The surface this antibody covers is mostly helical, with a row of acidic side chains, a small hydrophobic patch and a lysine next to a loop. It belongs to an ATPase from Katanobacteria, and our sequence may be just one domain of that protein. All the structures and binding effects here are model predictions, and experiments might show something different.

Here is the target: MQELVKLKISGMHCASCAILIKDELGEVKGASNVKVDAKSGEGSVMLDTDIANVNDLLIAVEKAGYKAVVND

And here is the starting antibody Fv: VH: QVQLVQSGAEVKKPGSSVKVSCKASGGNFSIRIYSWVRQAPGQGLEWMGRIRTLLGTTNYAQKFQGRVTITADKSTSTAYMELSSLRSEDTAVYYCARDFIGRDGILSPLDYWGQGTLVTVSS VL: DIQMTQSPSSVSASVGDRVTITCRASQGISDYLAWYQQTPGKAPKLLIYAADRLLSGVPSRFSGSGSGTDFTLTISSLQPEDFATYYCQQYLSEPPTFGPGTKVDIK

In silico complex, binder last:
Amino acid sequence: MQELVKLKISGMHCASCAILIKDELGEVKGASNVKVDAKSGEGSVMLDTDIANVNDLLIAVEKAGYKAVVND
Amino acid sequence: QVQLVQSGAEVKKPGSSVKVSCKASGGNFSIRIYSWVRQAPGQGLEWMGRIRTLLGTTNYAQKFQGRVTITADKSTSTAYMELSSLRSEDTAVYYCARDFIGRDGILSPLDYWGQGTLVTVSS
Amino acid sequence: DIQMTQSPSSVSASVGDRVTITCRASQGISDYLAWYQQTPGKAPKLLIYAADRLLSGVPSRFSGSGSGTDFTLTISSLQPEDFATYYCQQYLSEPPTFGPGTKVDIK
Repeated sequence: MQELVKLKISGMHCASCAILIKDELGEVKGASNVKVDAKSGEGSVMLDTDIANVNDLLIAVEKAGYKAVVND
Repeated sequence: QVQLVQSGAEVKKPGSSVKVSCKASGGNFSIRIYSWVRQAPGQGLEWMGRIRTLLGTTNYAQKFQGRVTITADKSTSTAYMELSSLRSEDTAVYYCARDFIGRDGILSPLDYWGQGTLVTVSS
Repeated sequence: DIQMTQSPSSVSASVGDRVTITCRASQGISDYLAWYQQTPGKAPKLLIYAADRLLSGVPSRFSGSGSGTDFTLTISSLQPEDFATYYCQQYLSEPPTFGPGTKVDIK
């Protein structure tokens, strides 16, 4: 089942931050269509919930050195 | 899917230098941080330094400052560690590894490791 | 530098045994503590970060606990593939430093 997950990411203020976060989210198996906006601190990920869960996305943001919460 | 493949074993004489390569695949090399760790035979692990590939920024453990040089070539997705003025106590397996936390300025454990490169320093 | 110690230095155990390994830091490191497994002839493998968080794909029989200076790694039911040396590592302060290792041998 594909689900759109929206994220609010704290501490992201530069393009290189967004690139790293996008790359980490894309390494999550089951994640696709990853978008990260450095200005707004917002991200979105299409997640296959049969393969992964929302917590895997939060961990991926933590691996980039930032924190996220689900937005909505 | 991330893989780190290192160059082969080397035998070196005291006073010489060695340069070990670490080729990354399956990830985005140009935005990651790579560390080098060594392990003398029968001994524990010792962190030597790391490079942030984006800007080529390095941090070295003080013990190795002045003898170690860590570099990266984005075009080949390859990191290098060069250790100069080799001594017998530099005999060790040298590992490259990717930092788990990718943000510069933050220390990290290491989640993907190369297979290791044995460097033997003997006369 | 922050010194890390481990206890015991080695342990012999049977398959199915509960094994507990301790790690102590020379000063407070909060939860900036990782555990690695190294089988002979192989590179270390990261098992646990932030003292108690398992990496994806690590069997649930592994668990970590602790904060500050005292940390433990527990294997609830030892399996033949768990025969290895285990290292803790602090990553609060540069240089990140490793413990001396604990060798787990099957009896």

Numbering runs sequentially along each chain. H: marks the heavy chain, L: the light chain, and residues without a prefix belong to the target. Each design mutates the running best, which at first is the starting antibody.

We begin with H:arginine 98 to histidine, H:phenylalanine 100 to tyrosine and L:arginine 53 to leucine. In CDR-H3, H:Arg98 forms a salt bridge with Glu27 and lies near the like-charged Lys63, while H:Phe100 rests against Lys63. In CDR-L2, L:Arg53 pairs with Glu62. On the matter of this trio, predicted binding suffers. No reliable pose emerges. Losing the salt bridges is a plausible cause, but we can't divide the blame.

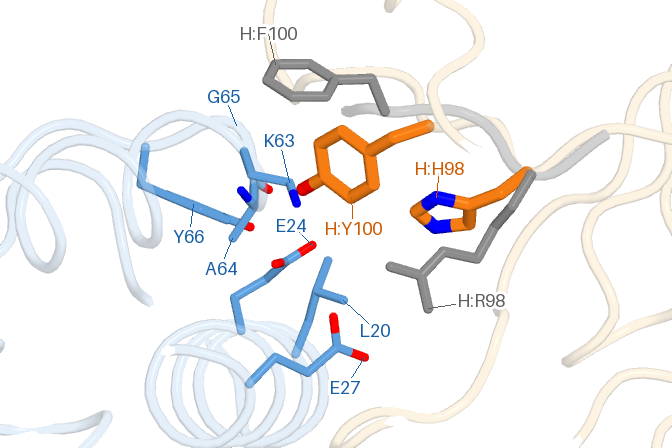
H:Phe100 to tyrosine and H:Arg98 to histidine are overlaid on the earlier pose near Glu27 and Lys63, with old side chains gray, new ones orange and target residues blue. Throughout, dashed lines are the polar contacts of just the one model drawn; the text goes by what most predictions agree on, which may be fewer bonds.

Next come H:arginine 98 to tyrosine, H:arginine 103 to valine and H:aspartate 111 to tyrosine, all in CDR-H3. H:Arg98 pairs with Glu27 and H:Asp111 with Lys63, while H:Arg103 hydrogen-bonds to the Gly65 backbone and lies against Gly65 and Tyr66. This variant's predicted affinity is lower than the running best's. Its placement is uncertain, perhaps because neutral side chains cannot replace those charge pairs.

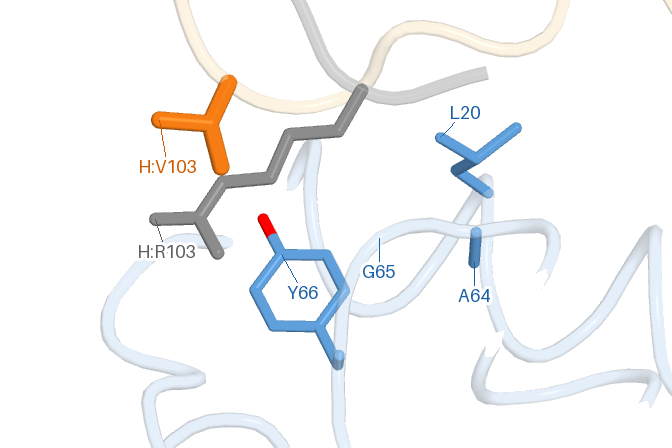
H:Arg103 to valine is overlaid on the earlier pose beside Gly65 and Tyr66.

Now take H:arginine 32 to threonine, H:arginine 103 to tyrosine and H:aspartate 111 to glutamate. H:Arg32, in CDR-H1, touches Leu20 and forms salt bridges with Asp23, Glu24 and Glu27. The other two meet the Gly65 loop and Lys63, respectively. It seems from the modelling that this variant binds less strongly than the running best. Its pose is unresolved. Threonine is too short and uncharged to serve the acidic row, though the other mutations may contribute.

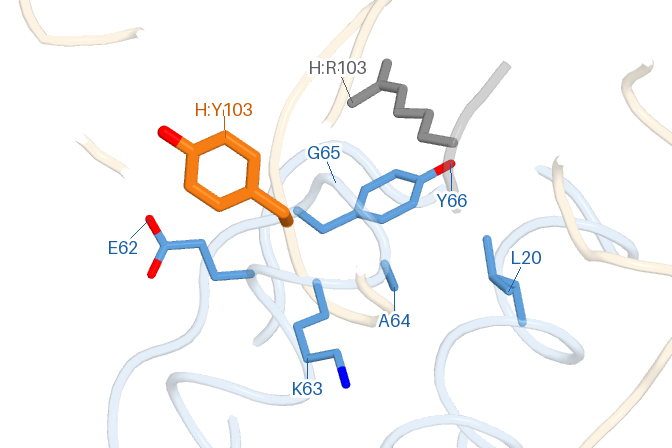
H:Arg103 to tyrosine is overlaid on the earlier pose near Gly65 and Tyr66.

What about H:arginine 103 to methionine alone, at the contact with Gly65 and Tyr66? The bottom line is poorer predicted binding, with no dependable pose. Methionine is long and flexible but has no charge or side-chain hydrogen-bond donor, so length alone is probably not enough here.

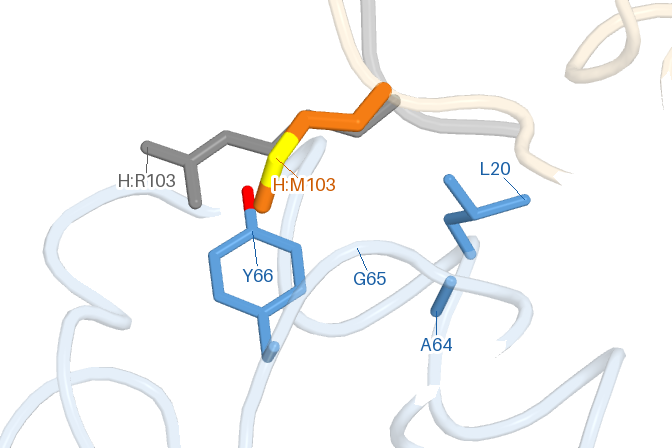
H:Arg103 to methionine is overlaid on the earlier pose next to Gly65 and Tyr66.

Then there is H:arginine 98 to valine, at the salt bridge with Glu27. I'd flag this one as probably looser than the running best in the prediction. The model cannot place it convincingly. The attraction to Glu27 may be worth more than any relief from repelling Lys63.

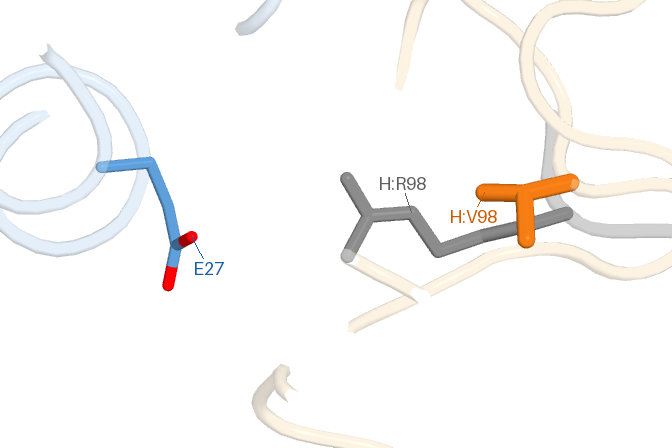
H:Arg98 to valine is shown with Glu27.

Let's talk about H:isoleucine 101 to glutamate, where the CDR-H3 isoleucine only grazes Glu62, Lys63 and Gly65. It is predicted to hurt binding. Without a settled pose, the contacts explain little, though a new negative charge near Glu62 could be unwelcome.

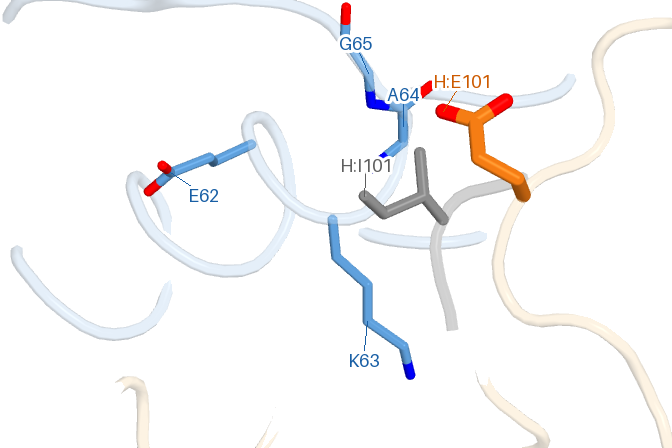
H:Ile101 to glutamate is shown with Glu62, Lys63 and Gly65.

We turn to H:phenylalanine 100 to histidine, changing the ring that leans on Lys63. As for this mutation, computed binding suffers. The pose is doubtful, and my guess is that a smaller, more polar ring packs less well.

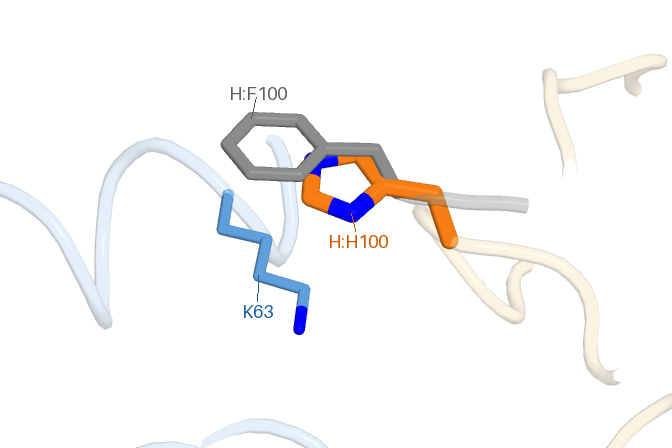
H:Phe100 to histidine is shown with Lys63.

Consider H:glycine 26 to phenylalanine, H:aspartate 99 to glycine and H:arginine 103 to lysine. The first two, in CDR-H1 and CDR-H3, have no lasting target contact, while H:Arg103 meets Gly65 and Tyr66. Predicted affinity for this variant is far higher, and it becomes the running best, carrying all three mutations forward.

H:Phe26 now lies against Glu27, H:Lys103 keeps the Gly65 hydrogen bond and the Tyr66 contact, and H:Gly99 still makes no stable contact. Nearby, H:Phe100 trades Lys63 for Leu20 and Ala64, and H:Asn28 gains a backbone hydrogen bond to Asp23. Some packing goes, between H:Ile31 and Asp23 and between H:Arg32 and Glu24. Glycine may let the loop settle while removing a negative charge near an acidic surface, but no mutation can be credited individually.

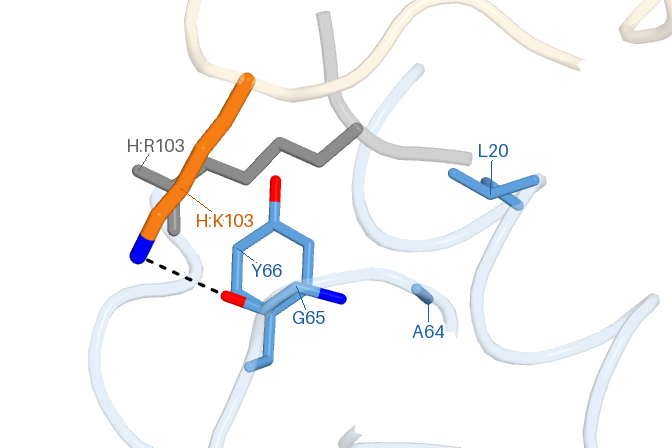
H:Arg103 to lysine is shown with Leu20, Ala64, Gly65 and Tyr66.

From there we try H:phenylalanine 100 to tyrosine, H:aspartate 111 to tyrosine and L:tyrosine 49 to methionine. H:Phe100 sits on Leu20 and Ala64. H:Asp111 pairs with Lys63, despite lying near Glu24 and Glu27, and the framework residue L:Tyr49 also touches Lys63. This variant appears, by computation, to bind far less strongly than the running best. No clear pose is found. Disturbing Lys63's partners, or bringing a hydroxyl to a hydrophobic patch, could account for that.

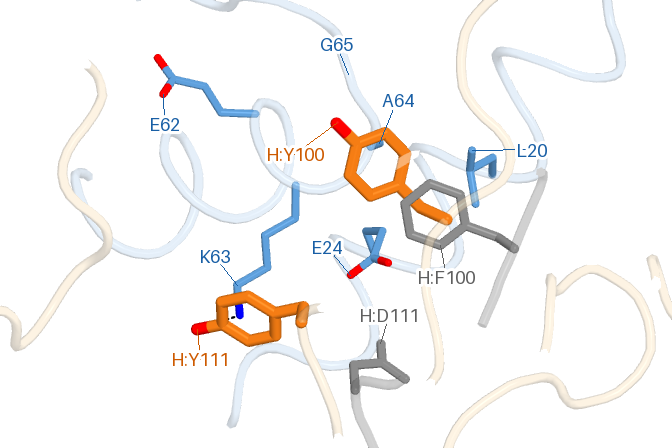
H:Phe100 to tyrosine and H:Asp111 to tyrosine are shown with Leu20, Glu24, Lys63 and Ala64.

Over in CDR-L2 we have L:serine 56 to methionine, where serine only brushes Asp56 and Ile59. The bottom line is improved predicted binding, so this joins the running best. Methionine packs against both target residues, although H:Phe26 loses its contact with Glu27. The longer, nonpolar side chain probably fills space that serine leaves open.

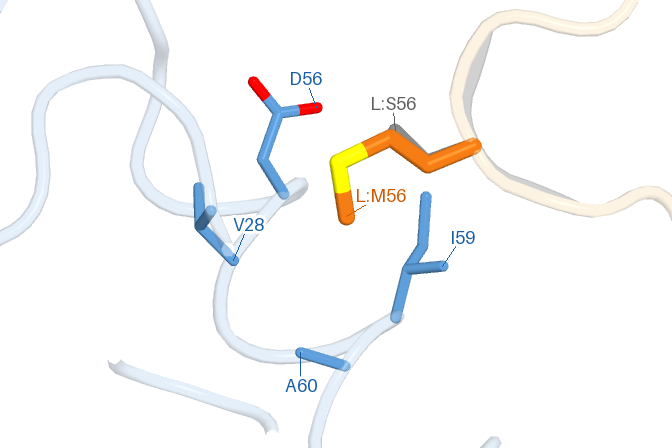
L:Ser56 to methionine is shown with Val28, Asp56, Ile59 and Ala60.

Now for H:glycine 27 to serine, H:arginine 32 to asparagine and H:arginine 98 to isoleucine. The CDR-H1 glycine just skims Asp23, and both arginines form salt bridges to the acidic row. I'd flag this as probably far looser than the running best, going by the model. Its pose is unreliable, plausibly because the acidic row loses its positive partners.

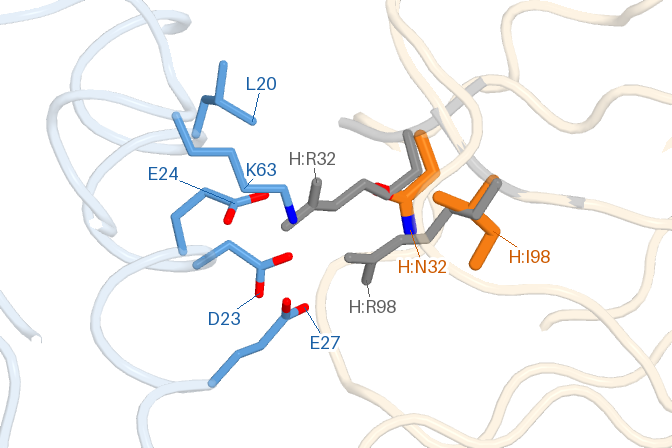
H:Arg32 to asparagine and H:Arg98 to isoleucine are overlaid on the earlier pose near Asp23, Glu24 and Glu27.

Let's talk about H:glycine 27 to arginine, H:phenylalanine 100 to leucine and L:arginine 53 to tryptophan. The original residues skim Asp23, cover Leu20 and Ala64, and pair with Glu62, respectively. Together these mutations are predicted to hurt binding badly. No convincing pose results. Any attraction to Asp23 may be outweighed by losing the glycine's flexibility, the phenyl ring or the salt bridge.

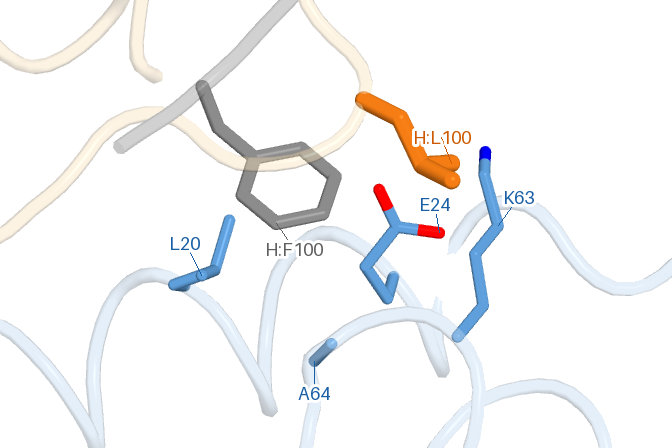
H:Phe100 to leucine is overlaid on the earlier pose by Leu20 and Ala64.

Next is H:isoleucine 31 to asparagine, where the CDR-H1 isoleucine nestles against Ser16, Ile19 and Leu20. On this mutation, predicted binding suffers greatly. Asparagine hardly reaches those residues, and Asp23 loses both its hydrogen bond with H:Asn28 and its salt bridge with H:Arg32. Hydrophobic packing here likely holds the neighboring polar contacts in place.

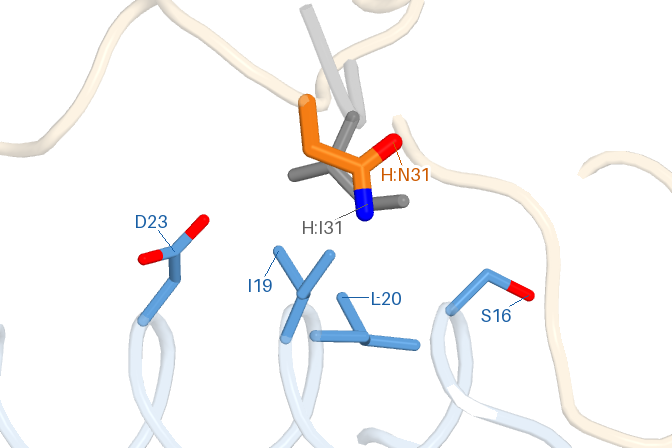
H:Ile31 to asparagine is shown with Ser16, Ile19, Leu20 and Asp23.

Take H:arginine 98 to glycine, again at the Glu27 salt bridge. The variant's computed affinity is far lower than the running best's, and its placement is uncertain. As with valine, the missing charge is a likely reason, and glycine may also loosen the loop's base.

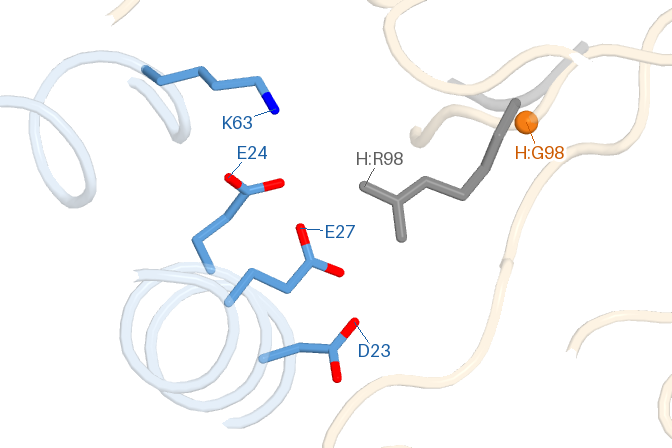
H:Arg98 to glycine is overlaid on the earlier pose near Glu27 and Lys63.

Now consider H:asparagine 28 to glutamine, H:lysine 103 to tryptophan and H:tyrosine 112 to histidine. H:Asn28 touches and hydrogen-bonds to Asp23, H:Lys103 meets Gly65 and Tyr66, and H:Tyr112 in CDR-H3 grazes Glu27. It seems from the prediction that this variant binds far less strongly than the running best. It has no trustworthy pose. A bulky neutral ring may suit position 103 poorly, though that mutation isn't isolated.

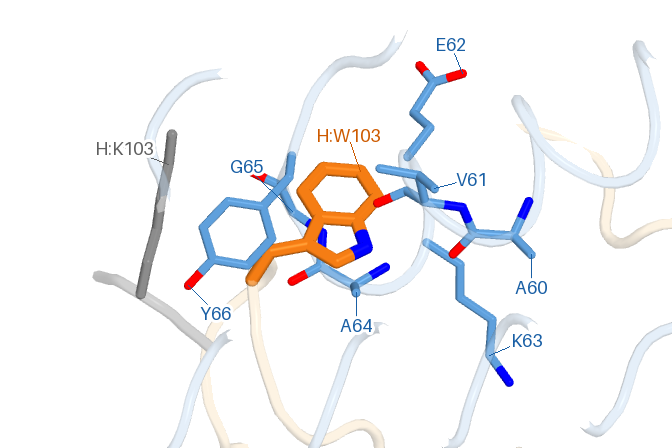
H:Lys103 to tryptophan is overlaid on the earlier pose beside Gly65 and Tyr66.

The best design overall therefore carries H:Phe26, H:Gly99, H:Lys103 and L:Met56. It is predicted to bind far better than the start, with moderate confidence in the interface.

Here is its sequence: VH: QVQLVQSGAEVKKPGSSVKVSCKASFGNFSIRIYSWVRQAPGQGLEWMGRIRTLLGTTNYAQKFQGRVTITADKSTSTAYMELSSLRSEDTAVYYCARGFIGKDGILSPLDYWGQGTLVTVSS VL: DIQMTQSPSSVSASVGDRVTITCRASQGISDYLAWYQQTPGKAPKLLIYAADRLLMGVPSRFSGSGSGTDFTLTISSLQPEDFATYYCQQYLSEPPTFGPGTKVDIK

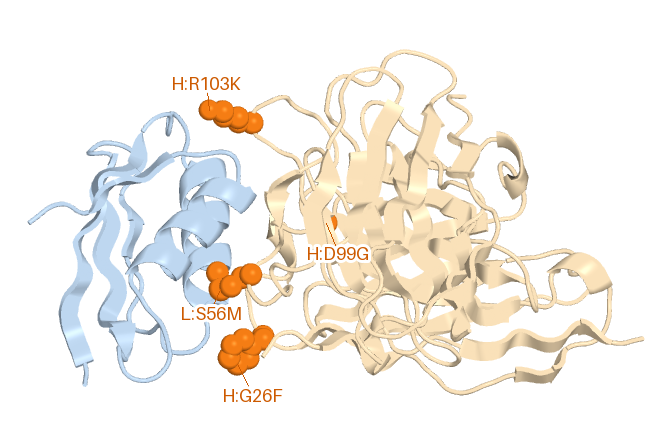
The whole final complex is shown with the target pale blue, the binder pale orange and the side chains that differ from the start as orange spheres.

So what does this target want? The predictions favor positive charge facing Asp23, Glu24 and Glu27, supplied by H:Arg32 and H:Arg98. They favor hydrophobic side chains around Leu20, namely H:Ile31 and H:Phe100, and a longer nonpolar one, L:Met56, reaching Ile59. At H:103 they favor a flexible, positive hydrogen-bond donor for the Gly65 backbone. The modelled interface also pairs H:Asp111 with Lys63 and L:Arg53 with Glu62, though neither was changed alone. They argue against neutralizing H:98 or H:103, making H:31 or H:100 more polar, and placing an acid at H:101.